The starting design is a nanobody, and its target is a copper-binding protein from an unclassified Caulobacter; the sequence shown may be one domain of it. Structures and binding outcomes alike are computed estimates, and only experiments could confirm them.

Target: MRAPLPFAALAAFLALSPPAVSAQAQGGEWSSAQTIEIQLSNYKFEPNTITMRRGQPYRLHLVSTGDHSFSSPKFFAAAQIAPQDAAMVTGGKIEVDKGAPRDVLLIPQQVGTYEFHCTHFMHAPMGMSGHITVQ

Starting design, numbered sequentially along the chain: DVQLVESGGGLVQAGGSLGLSCAASGTISIPVLAGWYRQAPGKQREMVATSTEDGYALYADSAKGRFTISRDNAKNTVYLQMNSLKPEDTAVYYCNYRMFDSSDNLRDYWGQGTQVTVSS

Co-folded model of the target and the binder:
């Protein structure tokens, strides 16, 4: 005697079960990340205009010639950040010290245009800012 | 303060289905992301599915094609329909709301969890 399954209309999804490719696909979701390099220097980000596609994985590679930060709280809020990198993004911000590159794996989830800036004293007023467009 | 309560967990045979729901109590802002995470014994909590306010969903590879997330923003509720369940899906499932508080600080709010057990 079998108990009826709730919402029997969903039983059709059983025939569409994903194939057994899980080992490499599960371990590989970050391996397809596209690298975006941003150089932080002299009160600027290069590039300062970035485009990403929603749902695609990226490796944000930050390299700095001084002590700077990459702050974009609304962008990071609407992104899945790889668990191994989550601690690097504190308060929606990444500190990037001279000679200490940072990598953050992420998947942006919400279309929009997101401002980023350096939070160090006077850097943003002097023009150290940019935008990420997620489309 | 925001409290999240999960429901819908339980014991199910492999191949079966369960629907989870998570209701937020109190007055909250609309979350930037709402979603489901799970933690099996001896493992770290992992993302299962997350949804934007307008319903764009991101799924872990292990959930794609079997699980569906949805939101009812008017009821402050997020749902996870789980089909074709496997013993590997056995875990405590937690809902998560991610939003800015009134001071513009990013906050993650978590439920207390609901057990899902899939027998072979």

In the predicted complex, all three CDRs touch the target. From CDR1, V32 and L33 lie against a small, greasy helix stretch, target A77 and A78, with L33 also reaching target Q109. From CDR2, T50 hydrogen-bonds to target Q109, while T52, Y56 and L58 cover the loop around it; Y56 also stacks against target R54, and L58 meets target Q80 and I107. From CDR3, the R98 side chain hydrogen-bonds to the backbone of target A77 and A79, F100 covers target P73, K74 and A77, and L106 touches A77. Framework residue M47 rests on target Q80, and framework D61 sits near target E29, a like charge. Each mutant below is compared with the reference, the best design so far.

What happens when T50, the CDR2 residue hydrogen-bonded to target Q109, takes the mutation T50->H?

Prediction: affinity decreases sharply, and the starting design stays the reference. The model no longer places H50 reliably against the target. H can also hydrogen-bond, so its larger ring is perhaps what fits poorly here.

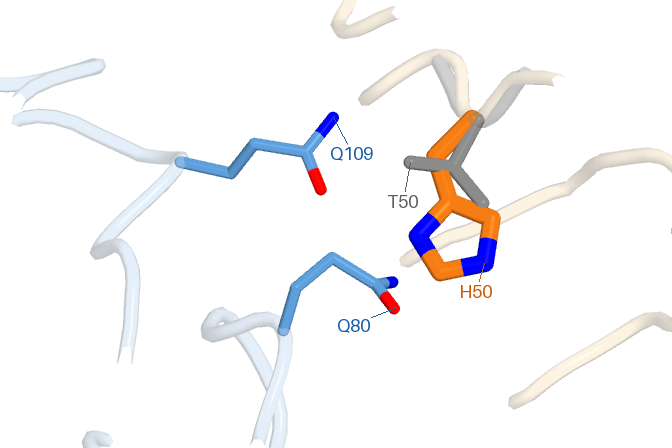
T50->H near target Q80 and Q109, with the old side chain gray, the new one orange and the target's residues blue. These views use one predicted model apiece and draw its polar contacts as dashes; the description keeps to bonds found in a majority of the models.

What does E53->S do, at a CDR2 position with no steady contact to the target?

Prediction: the mutant outperforms the reference in silico and replaces it. S53 makes no steady contact either. The binder shifts slightly, and F100 loses its touch on target P73. The mutation removes a negative charge, but these contacts don't explain the gain.

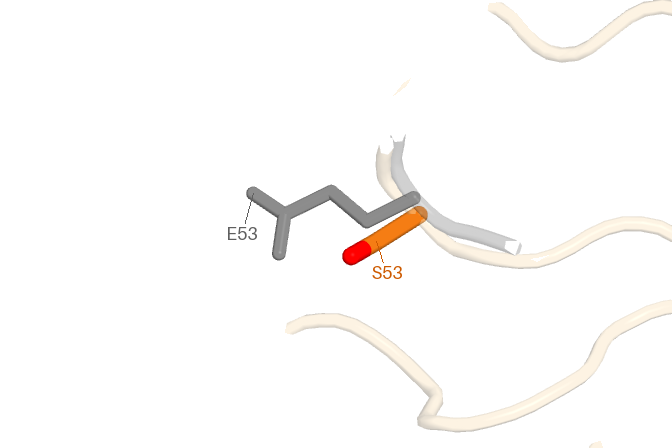
E53->S in CDR2, where no target residue is close enough to be drawn.

Y56 in CDR2 lies against target R54, G55 and Q109. How does Y56->H fare?

Prediction: it is expected to diminish binding strongly, so the E53->S design remains the reference. H56 keeps R54 and its side chain hydrogen-bonds to the backbone of Q109, but the contact with target G55 goes. As the pose shifts, L33 gains target A79, and R98 trades the backbone of A77 for that of F76. The smaller, more polar ring probably covers this patch less well.

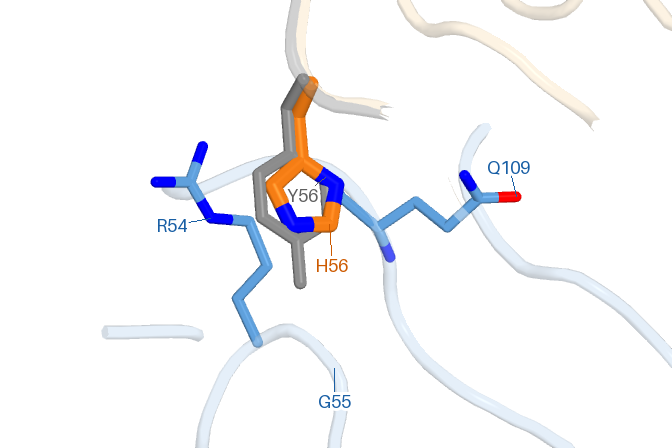
Y56->H beside target R54, G55 and Q109.

Next, two mutations together: L33->F in CDR1 and T50->L in CDR2. Both original residues contact target Q109. What is the effect?

Prediction: the double mutant underperforms badly in silico, and the reference is unchanged. Neither new side chain is placed reliably. L50 cannot hydrogen-bond through its side chain as T50 does, which may contribute, but the pair doesn't show which mutation does the harm.

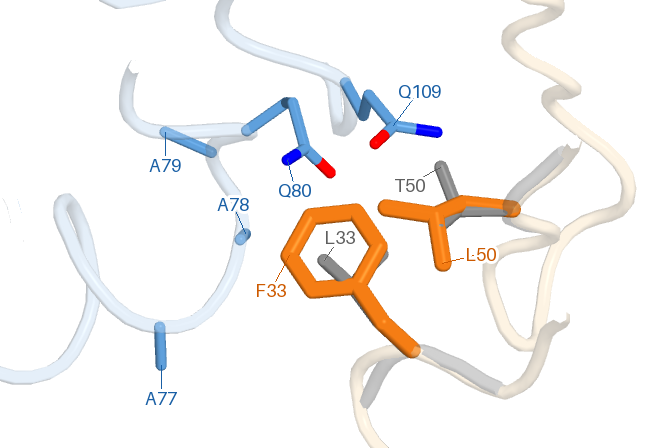
L33->F and T50->L near target A77, A78, A79, Q80 and Q109.

What if Y56->H is joined by L58->Y, where L58 packs against target Q80, I107 and Q109?

Prediction: affinity falls steeply, and the reference stays. Both new side chains lose a dependable position. Y56->H already does poorly alone, so this mutant says little about Y58 itself.

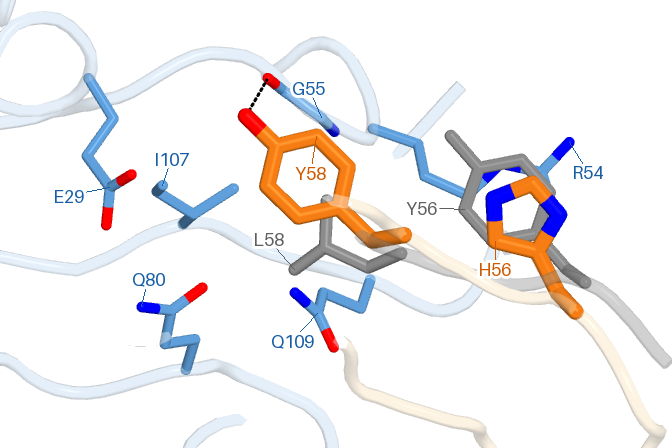
Y56->H and L58->Y around target E29, R54, G55, Q80, I107 and Q109.

D54, in CDR2, only grazes target Q110. What follows from D54->N?

Prediction: binding is sharply diminished, and the reference holds. N54 has no reliable placement. N is close to D in size but lacks its negative charge, so charge may matter here, though so slight a contact doesn't explain so large a loss.

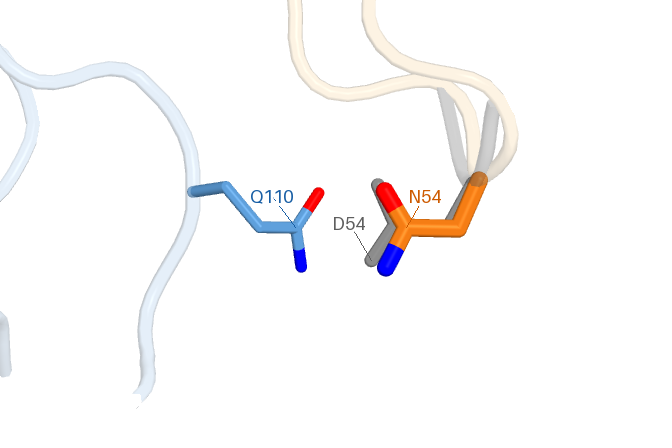
D54->N near target Q110.

R98 in CDR3 hydrogen-bonds through its side chain to the backbone of target A77 and A79 and lies against A77. Can R98->L stand in?

Prediction: the mutant falls far below the reference, which is kept. L98 isn't positioned reliably. Its side chain cannot hydrogen-bond, a likely reason for the loss.

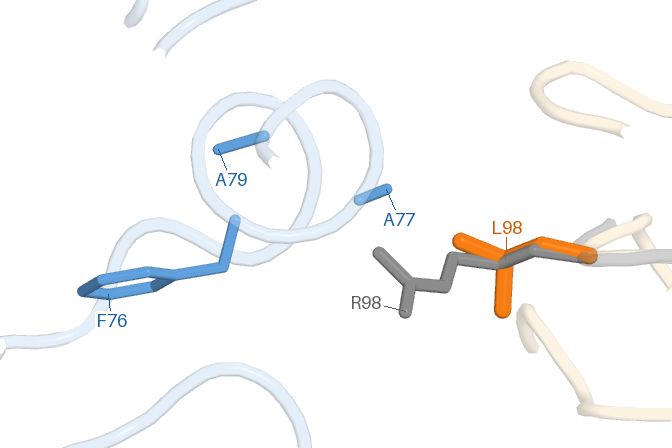
R98->L beside target F76, A77 and A79.

Does R98->L behave differently when L33->D is added in CDR1, at the residue touching target Q109?

Prediction: no rescue appears; affinity is again much lower, and the reference stays put. Neither D33 nor L98 settles into a dependable position. Since R98->L alone already does poorly, the share due to D33 remains unknown.

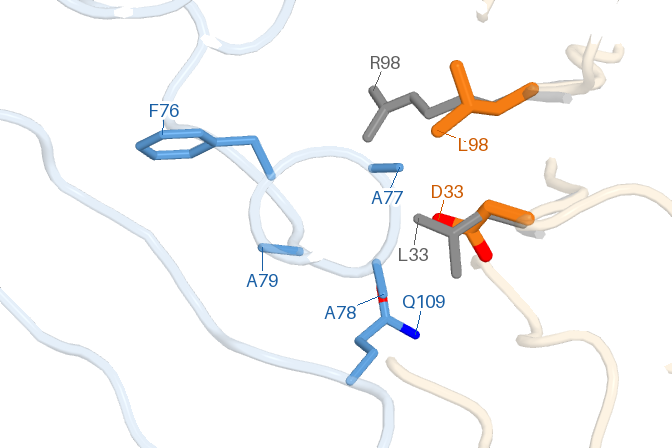
L33->D and R98->L near target F76, A77, A78, A79 and Q109.

At the same CDR3 position, what does R98->S do?

Prediction: it is predicted to weaken binding greatly, leaving the reference in place. S98 has no reliable placement. S can hydrogen-bond but is much shorter than R, so it may not reach the target backbone.

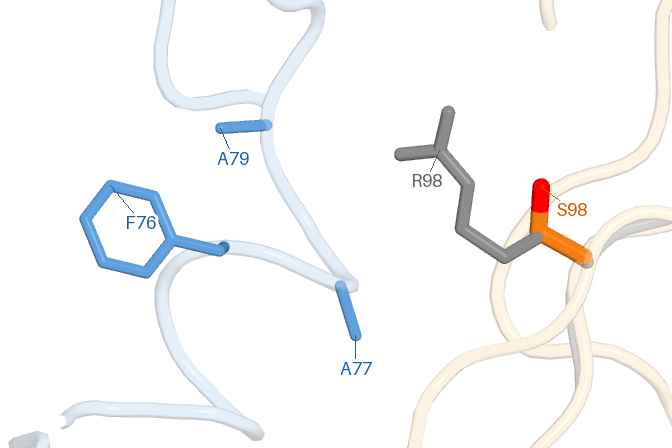
R98->S beside target F76, A77 and A79.

How does L33, the CDR1 residue against target Q109, respond to L33->Y?

Prediction: affinity drops heavily, and the reference is retained. The model finds no dependable position for Y33. A larger side chain with a polar hydroxyl may be hard to fit where L sits.

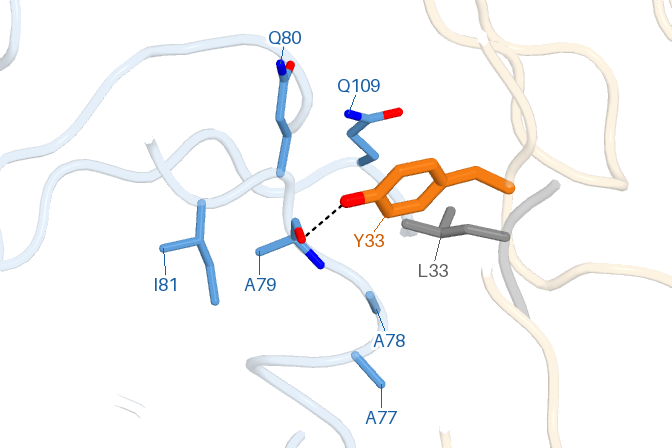
L33->Y near target A77, A78, A79, Q80, I81 and Q109.

And Y56->Q, which replaces the CDR2 ring over target R54, G55 and Q109 with a flexible amide?

Prediction: the mutant underperforms by a wide margin, so the reference carries on. Q56 contacts Q109 only by a hydrogen bond from its own backbone. The pose shifts: L33 gains target A79, T50 gains Q80 and Y37 gains P83, while Y37 loses its hydrogen bond to Q80, L58 leaves Q80 and R98 loses the backbone of A77. Losing the aromatic ring is a plausible cause.

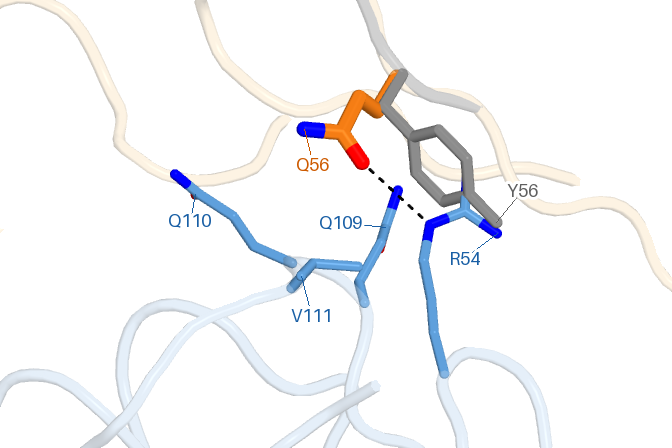
Y56->Q near target R54, Q109, Q110 and V111.

Two mutations arrive together: T52->A in CDR2, where T52 lies on target Q109, and F100->L in CDR3, where F100 covers target K74 and A77. Where does this leave the design?

Prediction: affinity increases, and the double mutant becomes the reference. A52 makes only marginal contact with Q109 and Q110, but L100 covers P73 as well as K74 and A77. With the shifted pose, D54 forms a salt bridge with target R54, and the backbones of T50 and Y56 hydrogen-bond to Q109; R98 loses the backbone of A77. The new charge pairing may help, but the two mutations can't be credited separately.

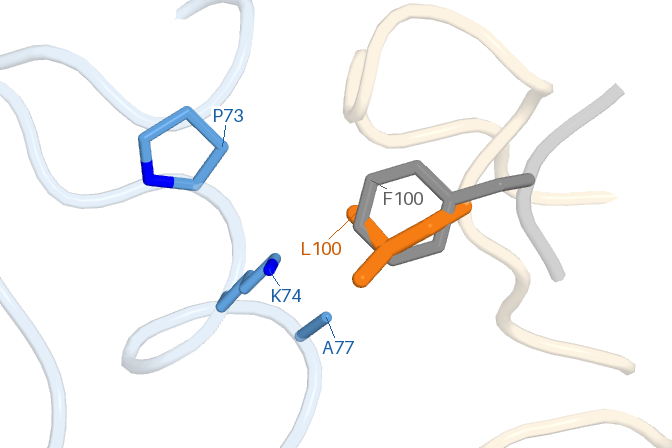
F100->L, one of the two mutations, over target P73, K74 and A77.

In the new reference, the R98 side chain hydrogen-bonds to the backbone of target F76 and A79 and lies against A77. What does R98->W bring?

Prediction: binding is diminished, and the reference is not replaced. W98 keeps no steady contact. Elsewhere V32 gains target Q110, A52 gains Q109 and L106 gains F76, but Y37 loses its hydrogen bond to Q80 and D104 its salt bridge with K74. W is bulky and poorly suited to replacing R's hydrogen bonds, which may outweigh the gains.

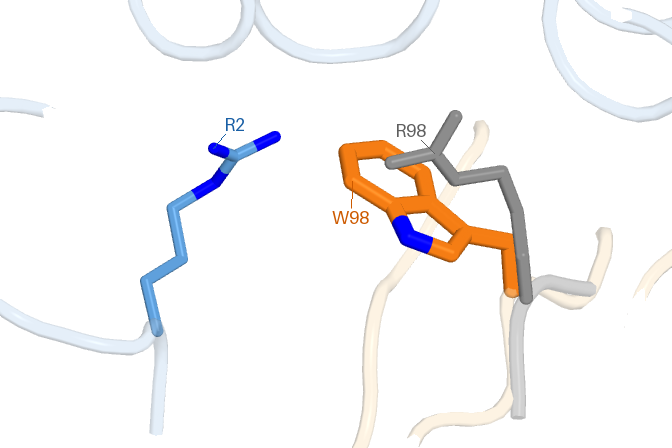
R98->W, with target R2 drawn.

What about R98->Q, a shorter, uncharged side chain that can still hydrogen-bond?

Prediction: this mutant is predicted to boost binding and becomes the reference. The Q98 side chain hydrogen-bonds to the backbone of F76, A77 and A79, and L106 now touches target G91 and G92; Y37 loses its hydrogen bond to Q80. Q seems to combine enough length with the polarity this backbone calls for.

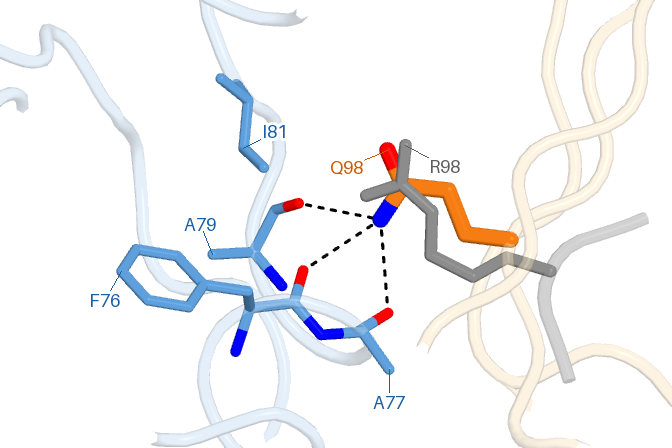
R98->Q beside target F76, A77, A79 and I81.

L33 in CDR1 now touches target A78, A79 and Q109. What does the close relative in L33->I change?

Prediction: affinity stays about level, so the mutation is not carried forward. I33 touches the same three residues, while Y56 gains target G55 and Q98 packs against A77. Similar size and greasiness probably account for the near tie.

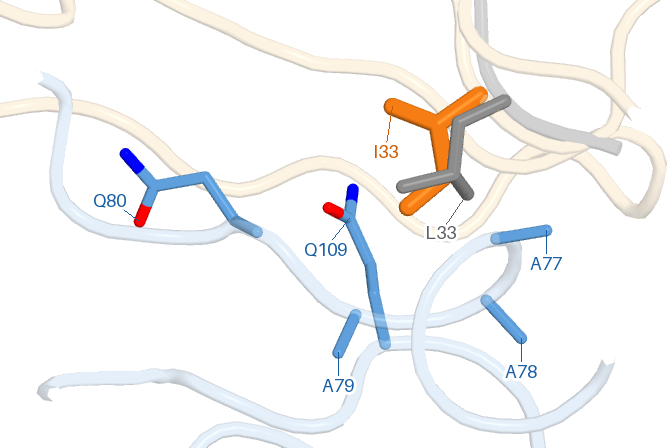
L33->I near target A77, A78, A79, Q80 and Q109.

What comes of L58->K in CDR2, where L58 lies on target G55, I107 and Q109, together with D108->E in CDR3, which has no steady contact?

Prediction: the double mutant outperforms the reference in silico and takes its place. K58 forms a salt bridge with target E29 and keeps I107 and Q109, while E108 still touches nothing steadily. The pose shifts: the backbones of S53 and D54 hydrogen-bond to Q110 and Q98 packs on A77, but L33 loses A78, Y37 loses P83 and T50's backbone loses Q109. Opposite charges at K58 and E29 are a plausible help, though neither mutation is tested alone.

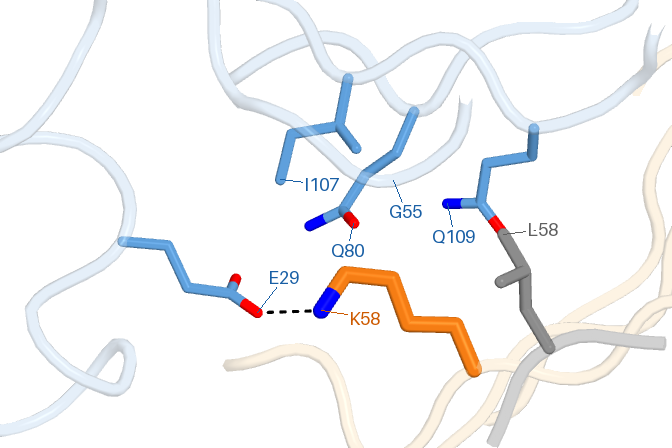
L58->K near target E29, G55, Q80, I107 and Q109.

D54 now has a salt bridge with target R54, a backbone hydrogen bond to Q110 and packing against Q110. How does D54->N do in this setting?

Prediction: affinity decreases sharply, and the reference stands. N54 is not placed reliably. It cannot supply the negative charge that pairs with R54, a likely reason for the loss.

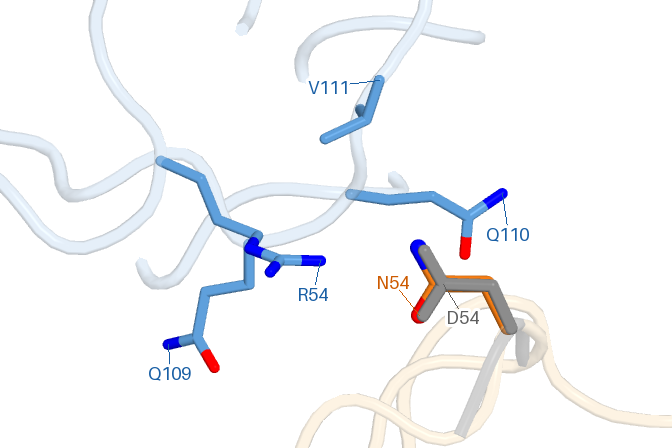
D54->N near target R54, Q109, Q110 and V111.

The best design overall is therefore the one carrying E53->S, T52->A, F100->L, R98->Q, L58->K and D108->E, with predicted affinity far above that of the starting design.

Final design: DVQLVESGGGLVQAGGSLGLSCAASGTISIPVLAGWYRQAPGKQREMVATSASDGYAKYADSAKGRFTISRDNAKNTVYLQMNSLKPEDTAVYYCNYQMLDSSDNLREYWGQGTQVTVSS

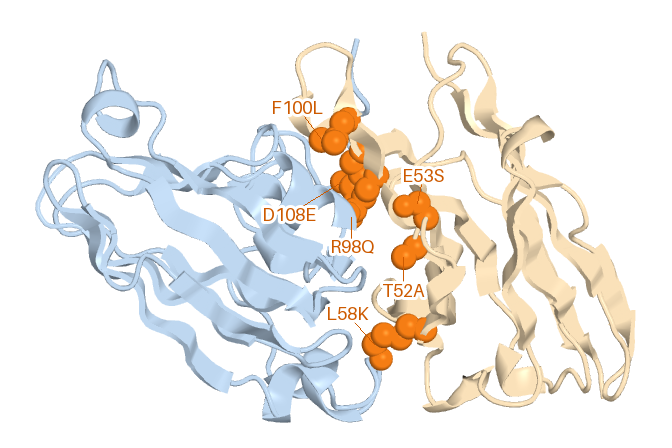
The whole final complex, target pale blue and binder pale orange, with the side chains that differ from the start as orange spheres.

What does this target want from a binder? The predictions favor a polar side chain at 98 that can reach the backbone of target F76, A77 and A79: Q does best, R serves, and L, S and W do worse. At 33 they favor a medium-sized, greasy residue, L or I, beside A79 and Q109; Y does poorly, and F and D appear only in failing pairs. Position 56 wants the aromatic Y over R54 and Q109, not H or Q. Position 54 wants the negative charge of D, near R54, since N fails in both settings.

At 50, T with its hydrogen bond to Q109 is worth keeping; H does poorly, and L is tried only alongside F33. K58 opposite E29 and L100 over P73, K74 and A77 look favorable, but each arrives with a second mutation, so their separate worth is open. S53 is favored over E, and its final hydrogen bonds to Q110 appear only after later changes. Untested but present in the final interface, V32 and L106 supply greasy contact around A77. Overall, the predictions favor compact greasy side chains near the helix, charges that oppose R54 and E29, and caution about bulk at 33, 50 and 98.